The target is the endoribonuclease YbeY from Mycoplasma.

Target sequence: MHLSILNPLSYPLPPTLYDRLEVIYAHLKERFLIPDCEVELAIVHEEEIRRLNATYRNQDKVTDVLSFPVKTESHESFLGAIYFCYSEVINRNEDFLSGFCYLFIHSFLHLLGYEHSEEMFSLQDEIFSKFF

Starting nanobody, numbered sequentially along the chain: QVQLQESGGGLVQAGGSLRLSCAASRSTLLIVVMNWYRQPPGMQRELVATIESILLITYADSVKGRFTISRDRARNTVYLQMNSLKPEDTGVYYCNAKAQKRRTNENFNYWGQGTQVTVSS

All structures and binding outcomes here come from computation, and none has been measured experimentally.

## Trial 1: V32W

V32, in the binder's CDR1, packs against target L6 and P8. The V32W mutant is predicted to bind far less avidly than the reference, meaning the best design so far, here the starting nanobody. No reliable pose emerges, so there are no new contacts to inspect. Tryptophan is probably too large for the space valine fills. The reference stands.

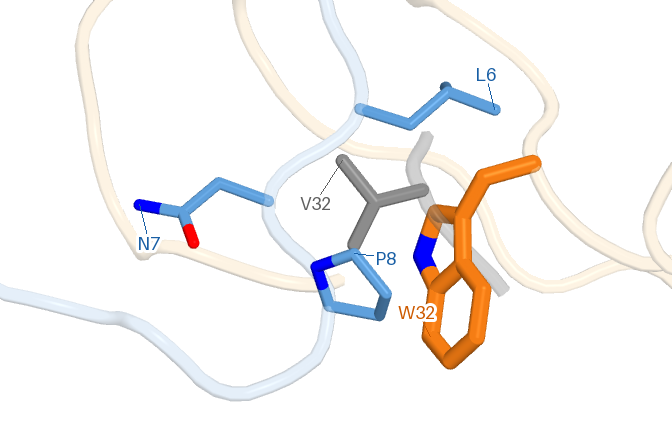
V32W beside target L6, N7 and P8, with the old side chain gray, the new one orange and target residues blue. Here and below, any dashes link polar atoms that lie close in one sampled model; the text goes by what most predictions agree on, which may be fewer bonds.

## Trial 2: L55E

L55, in CDR2, rests on target Y56, F68 and Y83 and makes a backbone hydrogen bond to Y83. The predicted grip of the L55E variant loosens drastically, and the mutation is dropped. The binder finds no convincing placement. Burying a carboxylate among aromatic rings would strip it of water with little in return, a likely explanation.

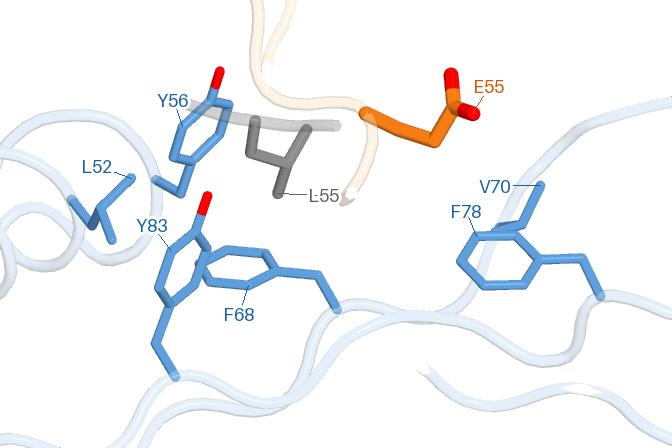
L55E with target L52, Y56, F68, V70, F78 and Y83.

## Trial 3: I54P

Binder I54 packs on target F78 and forms a backbone hydrogen bond with target E40. When introduced, I54P severely impairs predicted binding and is discarded. Proline touches target V70 instead of those partners, and binder L55 loses its backbone bond to Y83. Proline has no amide hydrogen and restricts the backbone, so it probably disturbs the way CDR2 lies against the target.

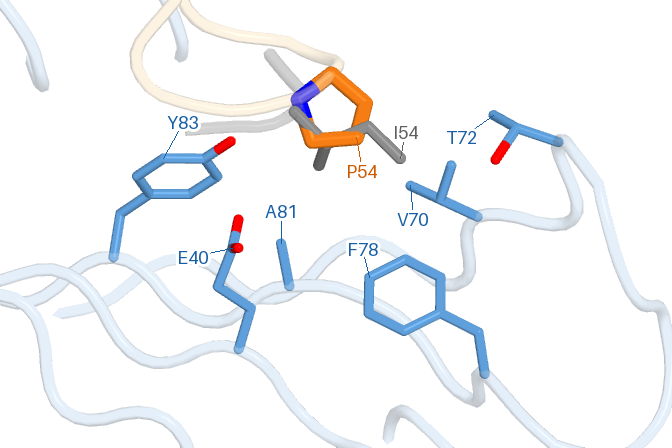
I54P with target E40, V70, T72, F78, A81 and Y83.

## Trial 4: S53D/L55M

Binder S53 packs on and hydrogen-bonds to target Y83, while L55 sits against the aromatic cluster that includes it. Predicted affinity of S53D/L55M falls far below the reference, which stays. The pose is too uncertain to read. Aspartate might be repelled by nearby target E40, and flexible methionine might fit less snugly than leucine, but their effects cannot be separated.

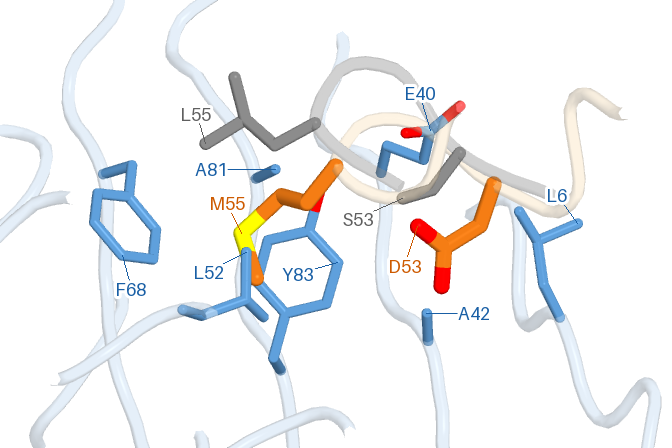
S53D/L55M laid onto the earlier design's pose, with target L6, E40, A42, L52, F68, A81 and Y83.

## Trial 5: E52G/S53T

Binder E52 lies near a like charge, target E48, and its neighbour S53 bonds to target Y83. The E52G/S53T mutant should bind much less avidly than the reference and is set aside. No dependable complex is modelled, although the charge clash is removed. Glycine could loosen CDR2, or threonine's added methyl could crowd it.

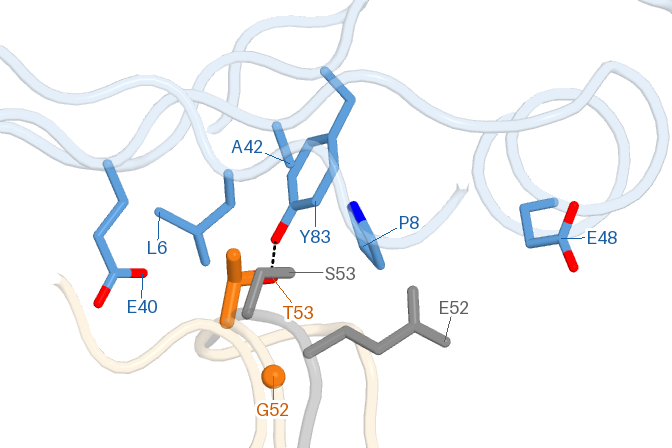
E52G/S53T with target L6, P8, E40, A42, E48 and Y83.

## Trial 6: L30I

L30, in CDR1, packs on target I5 and L6. The modelled grip of the L30I variant neither tightens nor loosens appreciably, so the reference keeps leucine. Isoleucine only grazes the same two residues. Since lighter contact costs so little, close packing here is probably a minor contribution.

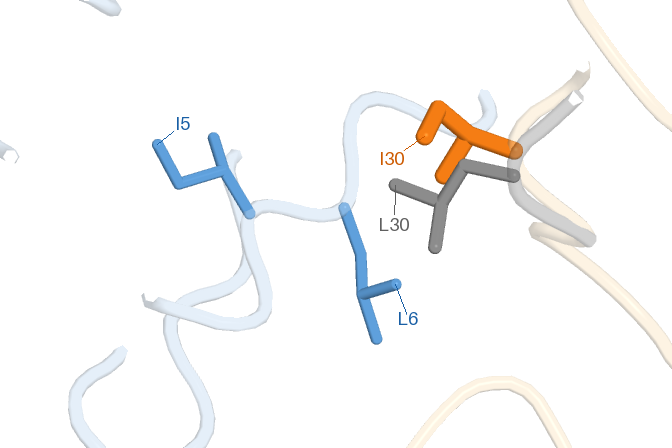
L30I next to target I5 and L6.

## Trial 7: V32W/Q100V

Binder V32 contacts target L6 and P8. Q100, in CDR3, packs on target N7 and hydrogen-bonds to its backbone and to S10. Together, V32W/Q100V greatly impair predicted binding, and neither is kept. No trustworthy pose appears. Valine cannot make glutamine's side-chain hydrogen bonds, but V32W alone already gives a large loss, so the cost of Q100V is unknown.

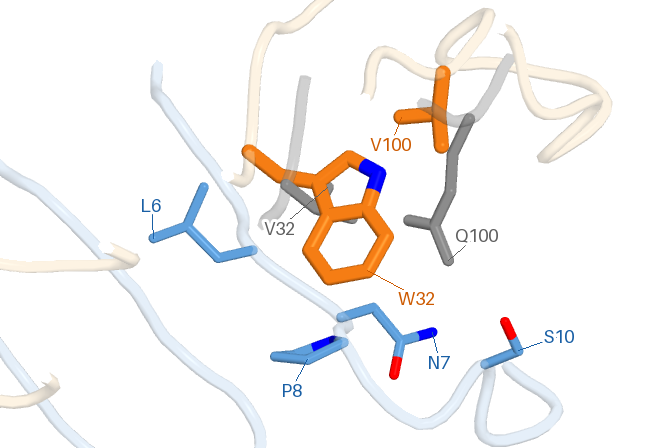
V32W/Q100V with target L6, N7, P8 and S10.

## Trial 8: S53T

This trial changes only S53, the binder serine that packs on and hydrogen-bonds to target Y83. Predicted affinity of S53T is diminished, and serine stays. Threonine keeps both interactions, so the local contacts do not explain the loss, though its methyl may strain a tight fit. The drop is smaller than in trial 5, suggesting that E52G added to the damage there.

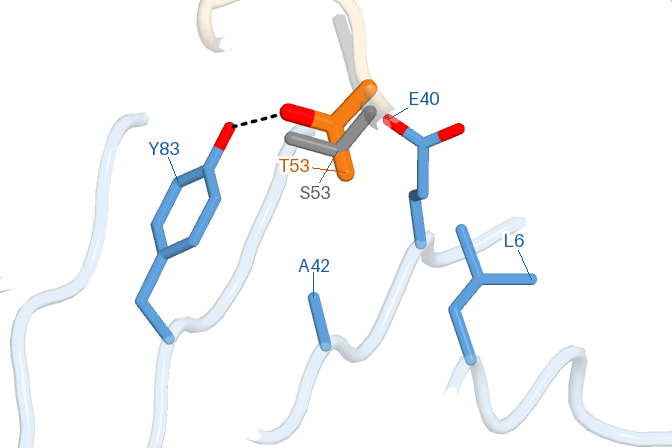
S53T with target L6, E40, A42 and Y83.

## Trial 9: R102Y

R102, in CDR3, forms a salt bridge with target E22. The R102Y mutant should bind more avidly than the reference, and it becomes the new reference. Tyrosine packs on target S4 and Y18 and hydrogen-bonds to the backbone of L3, while binder R103 also comes to rest on Y18. A ring that combines packing with a hydrogen bond is probably worth more here than a salt bridge competing with water.

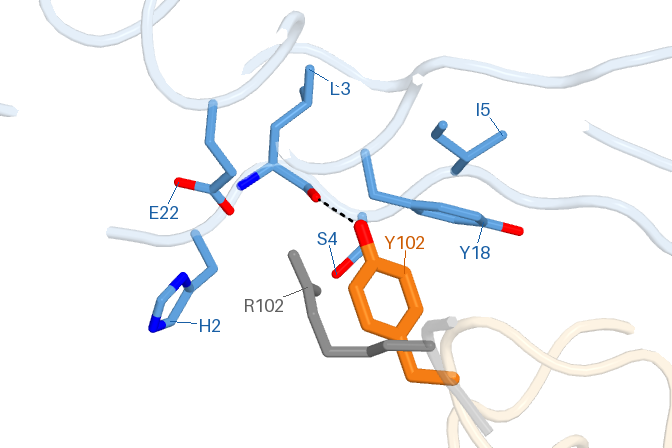
R102Y with target H2, L3, S4, I5, Y18 and E22.

## Trial 10: V32P

Binder V32 sits against target L6 and P8. The predicted grip of the V32P variant loosens sharply, and valine is retained. The complex has no well-defined pose. Proline is close to valine in size, so its backbone restrictions are a likelier cause than bulk. Taken with V32W, this suggests that the position needs both a compact side chain and an undistorted loop.

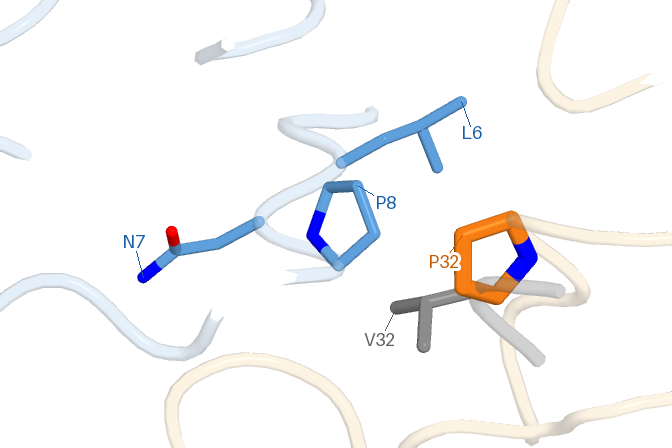
V32P beside target L6, N7 and P8.

## Trial 11: E52S/R103H

Binder E52 faces target E48, while R103 packs on target Y18 and forms a salt bridge with D19. E52S/R103H impairs predicted binding and is not carried forward. Serine touches target P8, and histidine keeps the Y18 contact without the salt bridge. Elsewhere, binder V32, I54 and Q100 lose contacts with target P8, F78 and S10, respectively. These scattered losses may outweigh the charge relief, but neither mutation can be singled out.

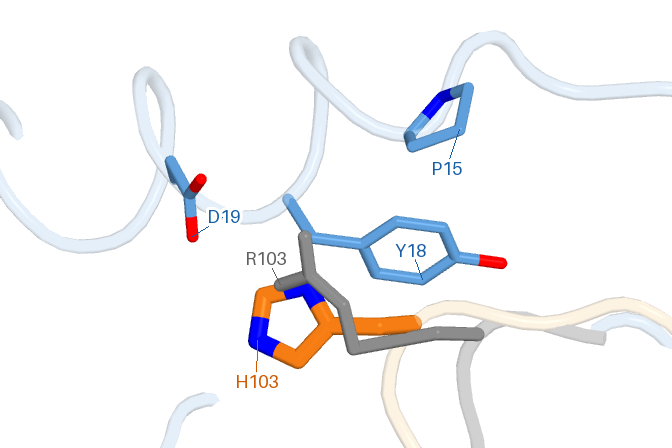
R103H with target P15, Y18 and D19.

## Trial 12: L30V/S53A

In the current reference, binder L30 packs on target S4 and L6, and S53 bonds to target Y83. Predicted affinity of L30V/S53A is lower, so the reference is unchanged. Valine only brushes target I5 and L6, and alanine packs on Y83 without a hydrogen bond. Because L30I tolerated lighter contact, the missing hydroxyl is a reasonable suspect, though this pair cannot prove it.

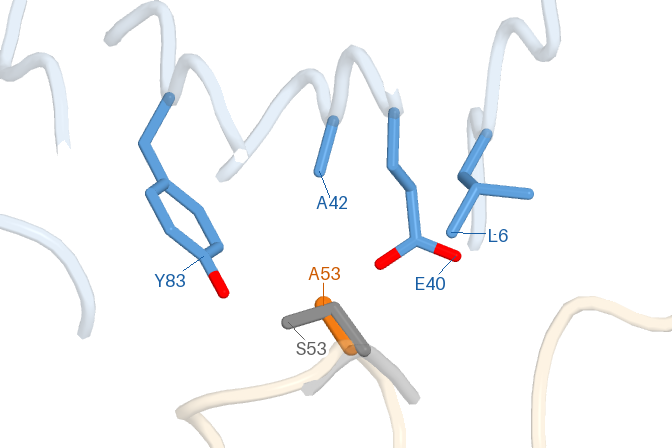
S53A with target L6, E40, A42 and Y83.

## Trial 13: R103G/F108Y

Binder R103 contacts target Y18 and D19, whereas F108, also in CDR3, has no persistent target contact. The R103G/F108Y mutant should bind more avidly, and both mutations enter the reference. Glycine gives up the salt bridge and scarcely reaches Y18, and Y108 makes no lasting contact either. The contacts therefore do not explain the gain. Either mutation might help CDR3 adopt a favorable shape.

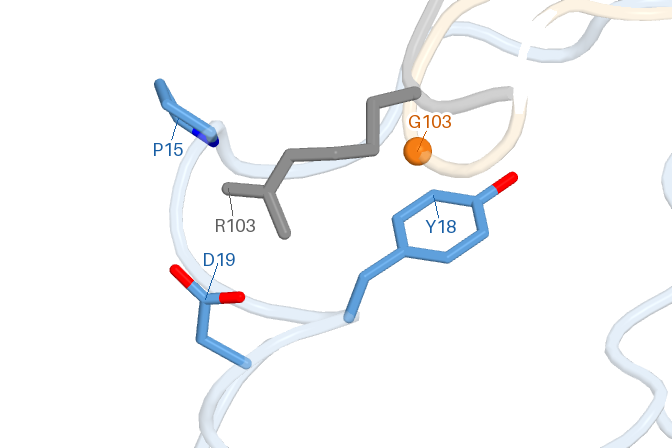
R103G with target P15, Y18 and D19.

## Trial 14: N105F

N105, in CDR3, hydrogen-bonds to target N7 and the backbones of S10 and Y11, and packs on S10. The modelled grip of the N105F variant loosens greatly, and the mutation is dropped. Phenylalanine lands on target L13 and Y18 instead. Binder Y102 loses a hydrogen bond it makes to target E22 in the reference, and binder N107 loses one to S10. The small amide probably anchors CDR3 to this polar loop in a way a nonpolar ring cannot.

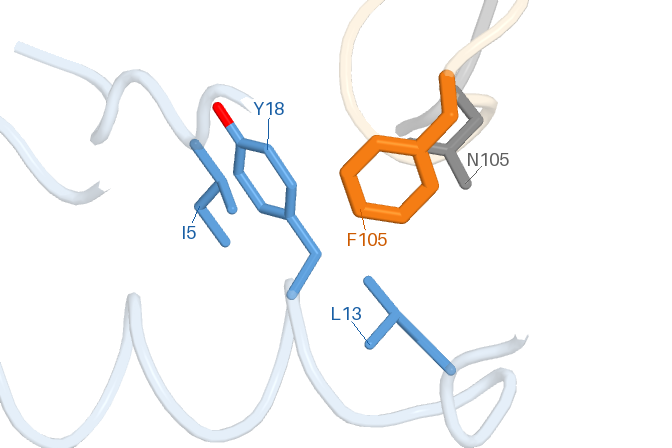
N105F, with the old binder laid onto the new pose, near target I5, L13 and Y18.

## Trial 15: G103Y

Binder G103 makes only glancing contact with target Y18. When introduced, G103Y impairs predicted binding, so glycine remains. Tyrosine does pack on Y18, but binder N105 loses its hydrogen bond to the backbone of target S10. The added contact may come at the price of a loop shape that serves N105.

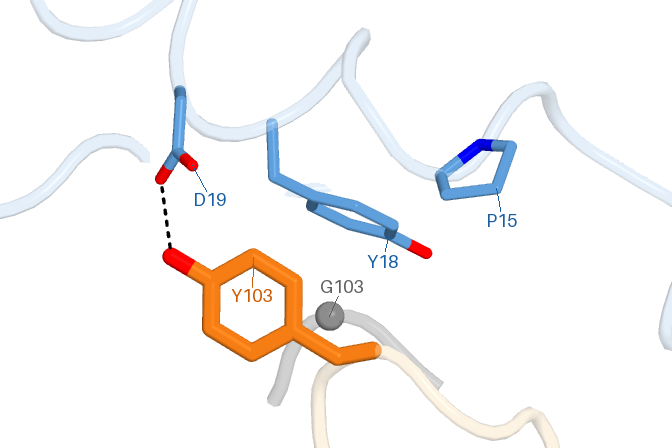
G103Y with target P15, Y18 and D19.

## Trial 16: G103V

Here binder G103, at the edge of target Y18, becomes a compact, branched residue. Predicted affinity of G103V is diminished, and the reference holds. Valine hardly reaches Y18, and binder N105 loses its bonds to target N7 and the S10 backbone. Both replacements for glycine disturb N105, suggesting that backbone freedom at 103 matters more than side-chain contact.

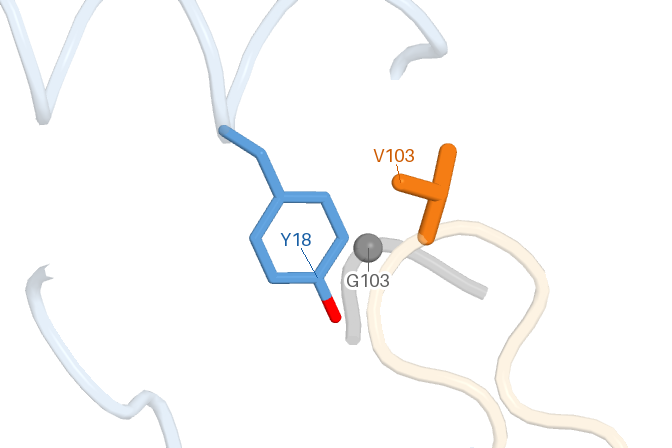
G103V near target Y18.

## Trial 17: E52V

Binder E52 still sits close to the negative charge of target E48. The E52V mutant should bind more avidly and becomes the reference. Valine packs on target L6 and P8, and binder I54 gains contact with target A81, although L55 loses one with V70. The likely benefit is charge relief combined with nonpolar packing. Glycine and serine also removed the charge but offer less to pack with, and their second mutations cloud the comparison.

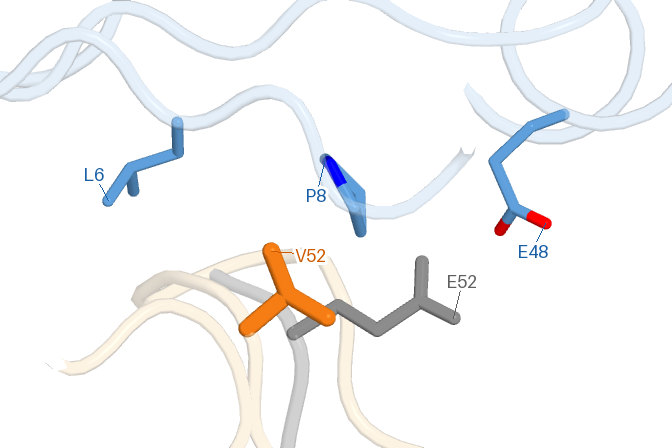
E52V with target L6, P8 and E48.

## Trial 18: N107Y

N107, in CDR3, hydrogen-bonds to target S10. The predicted grip of the N107Y variant loosens, and asparagine stays. Tyrosine packs on S10 and bonds to target N7, while binder Q100 and N105 lose their bonds to that residue. Binder K98 and Q100 find new partners in target S10 and Y18, but the rearranged network apparently fits less well.

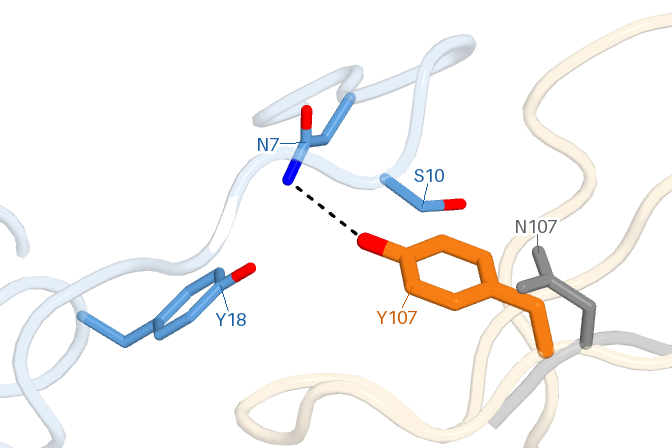
N107Y with target N7, S10 and Y18.

## What the target wants

The best design is E52V/R102Y/R103G/F108Y. It has a confidently modelled interface and is predicted to bind far better than the starting nanobody.

Final sequence: QVQLQESGGGLVQAGGSLRLSCAASRSTLLIVVMNWYRQPPGMQRELVATIVSILLITYADSVKGRFTISRDRARNTVYLQMNSLKPEDTGVYYCNAKAQKYGTNENYNYWGQGTQVTVSS

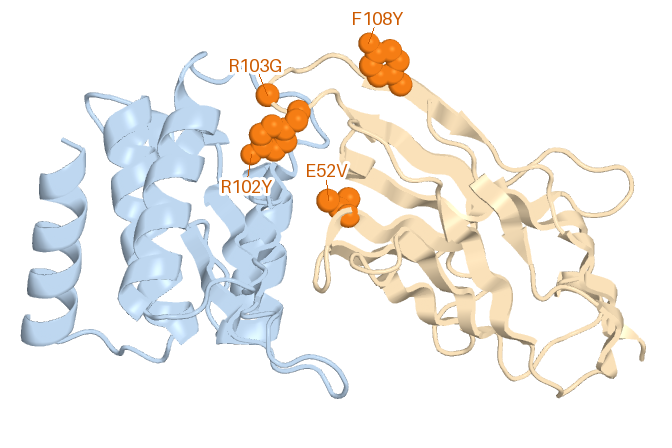
The final complex, with the target pale blue, the binder pale orange and side chains that differ from the start as orange spheres.

The predictions favor compact nonpolar side chains against target L6 and P8, supplied by binder V32 and V52. Binder position 30 accepts leucine or isoleucine. Around target Y83, they favor serine at binder 53, a residue able to make the backbone bond to target E40 at 54, and leucine at 55 against the aromatic cluster. Binder L56 packing and the salt bridge from framework R73 to target E40 persist but were never varied.

The target's loop from N7 to Y11 appears to want hydrogen-bonding partners, provided by binder K98, Q100, N105 and N107. Beside it, the predictions favor tyrosine at binder 102, against target H2, L3, Y18 and E22, and glycine over tyrosine or valine at 103. Binder Y108 is kept, with no separate evidence of benefit.

The predictions argue against tryptophan at binder 32, proline at 32 or 54, threonine at 53, glutamate at 52 or 55, and aromatic rings in place of the asparagines at 105 and 107.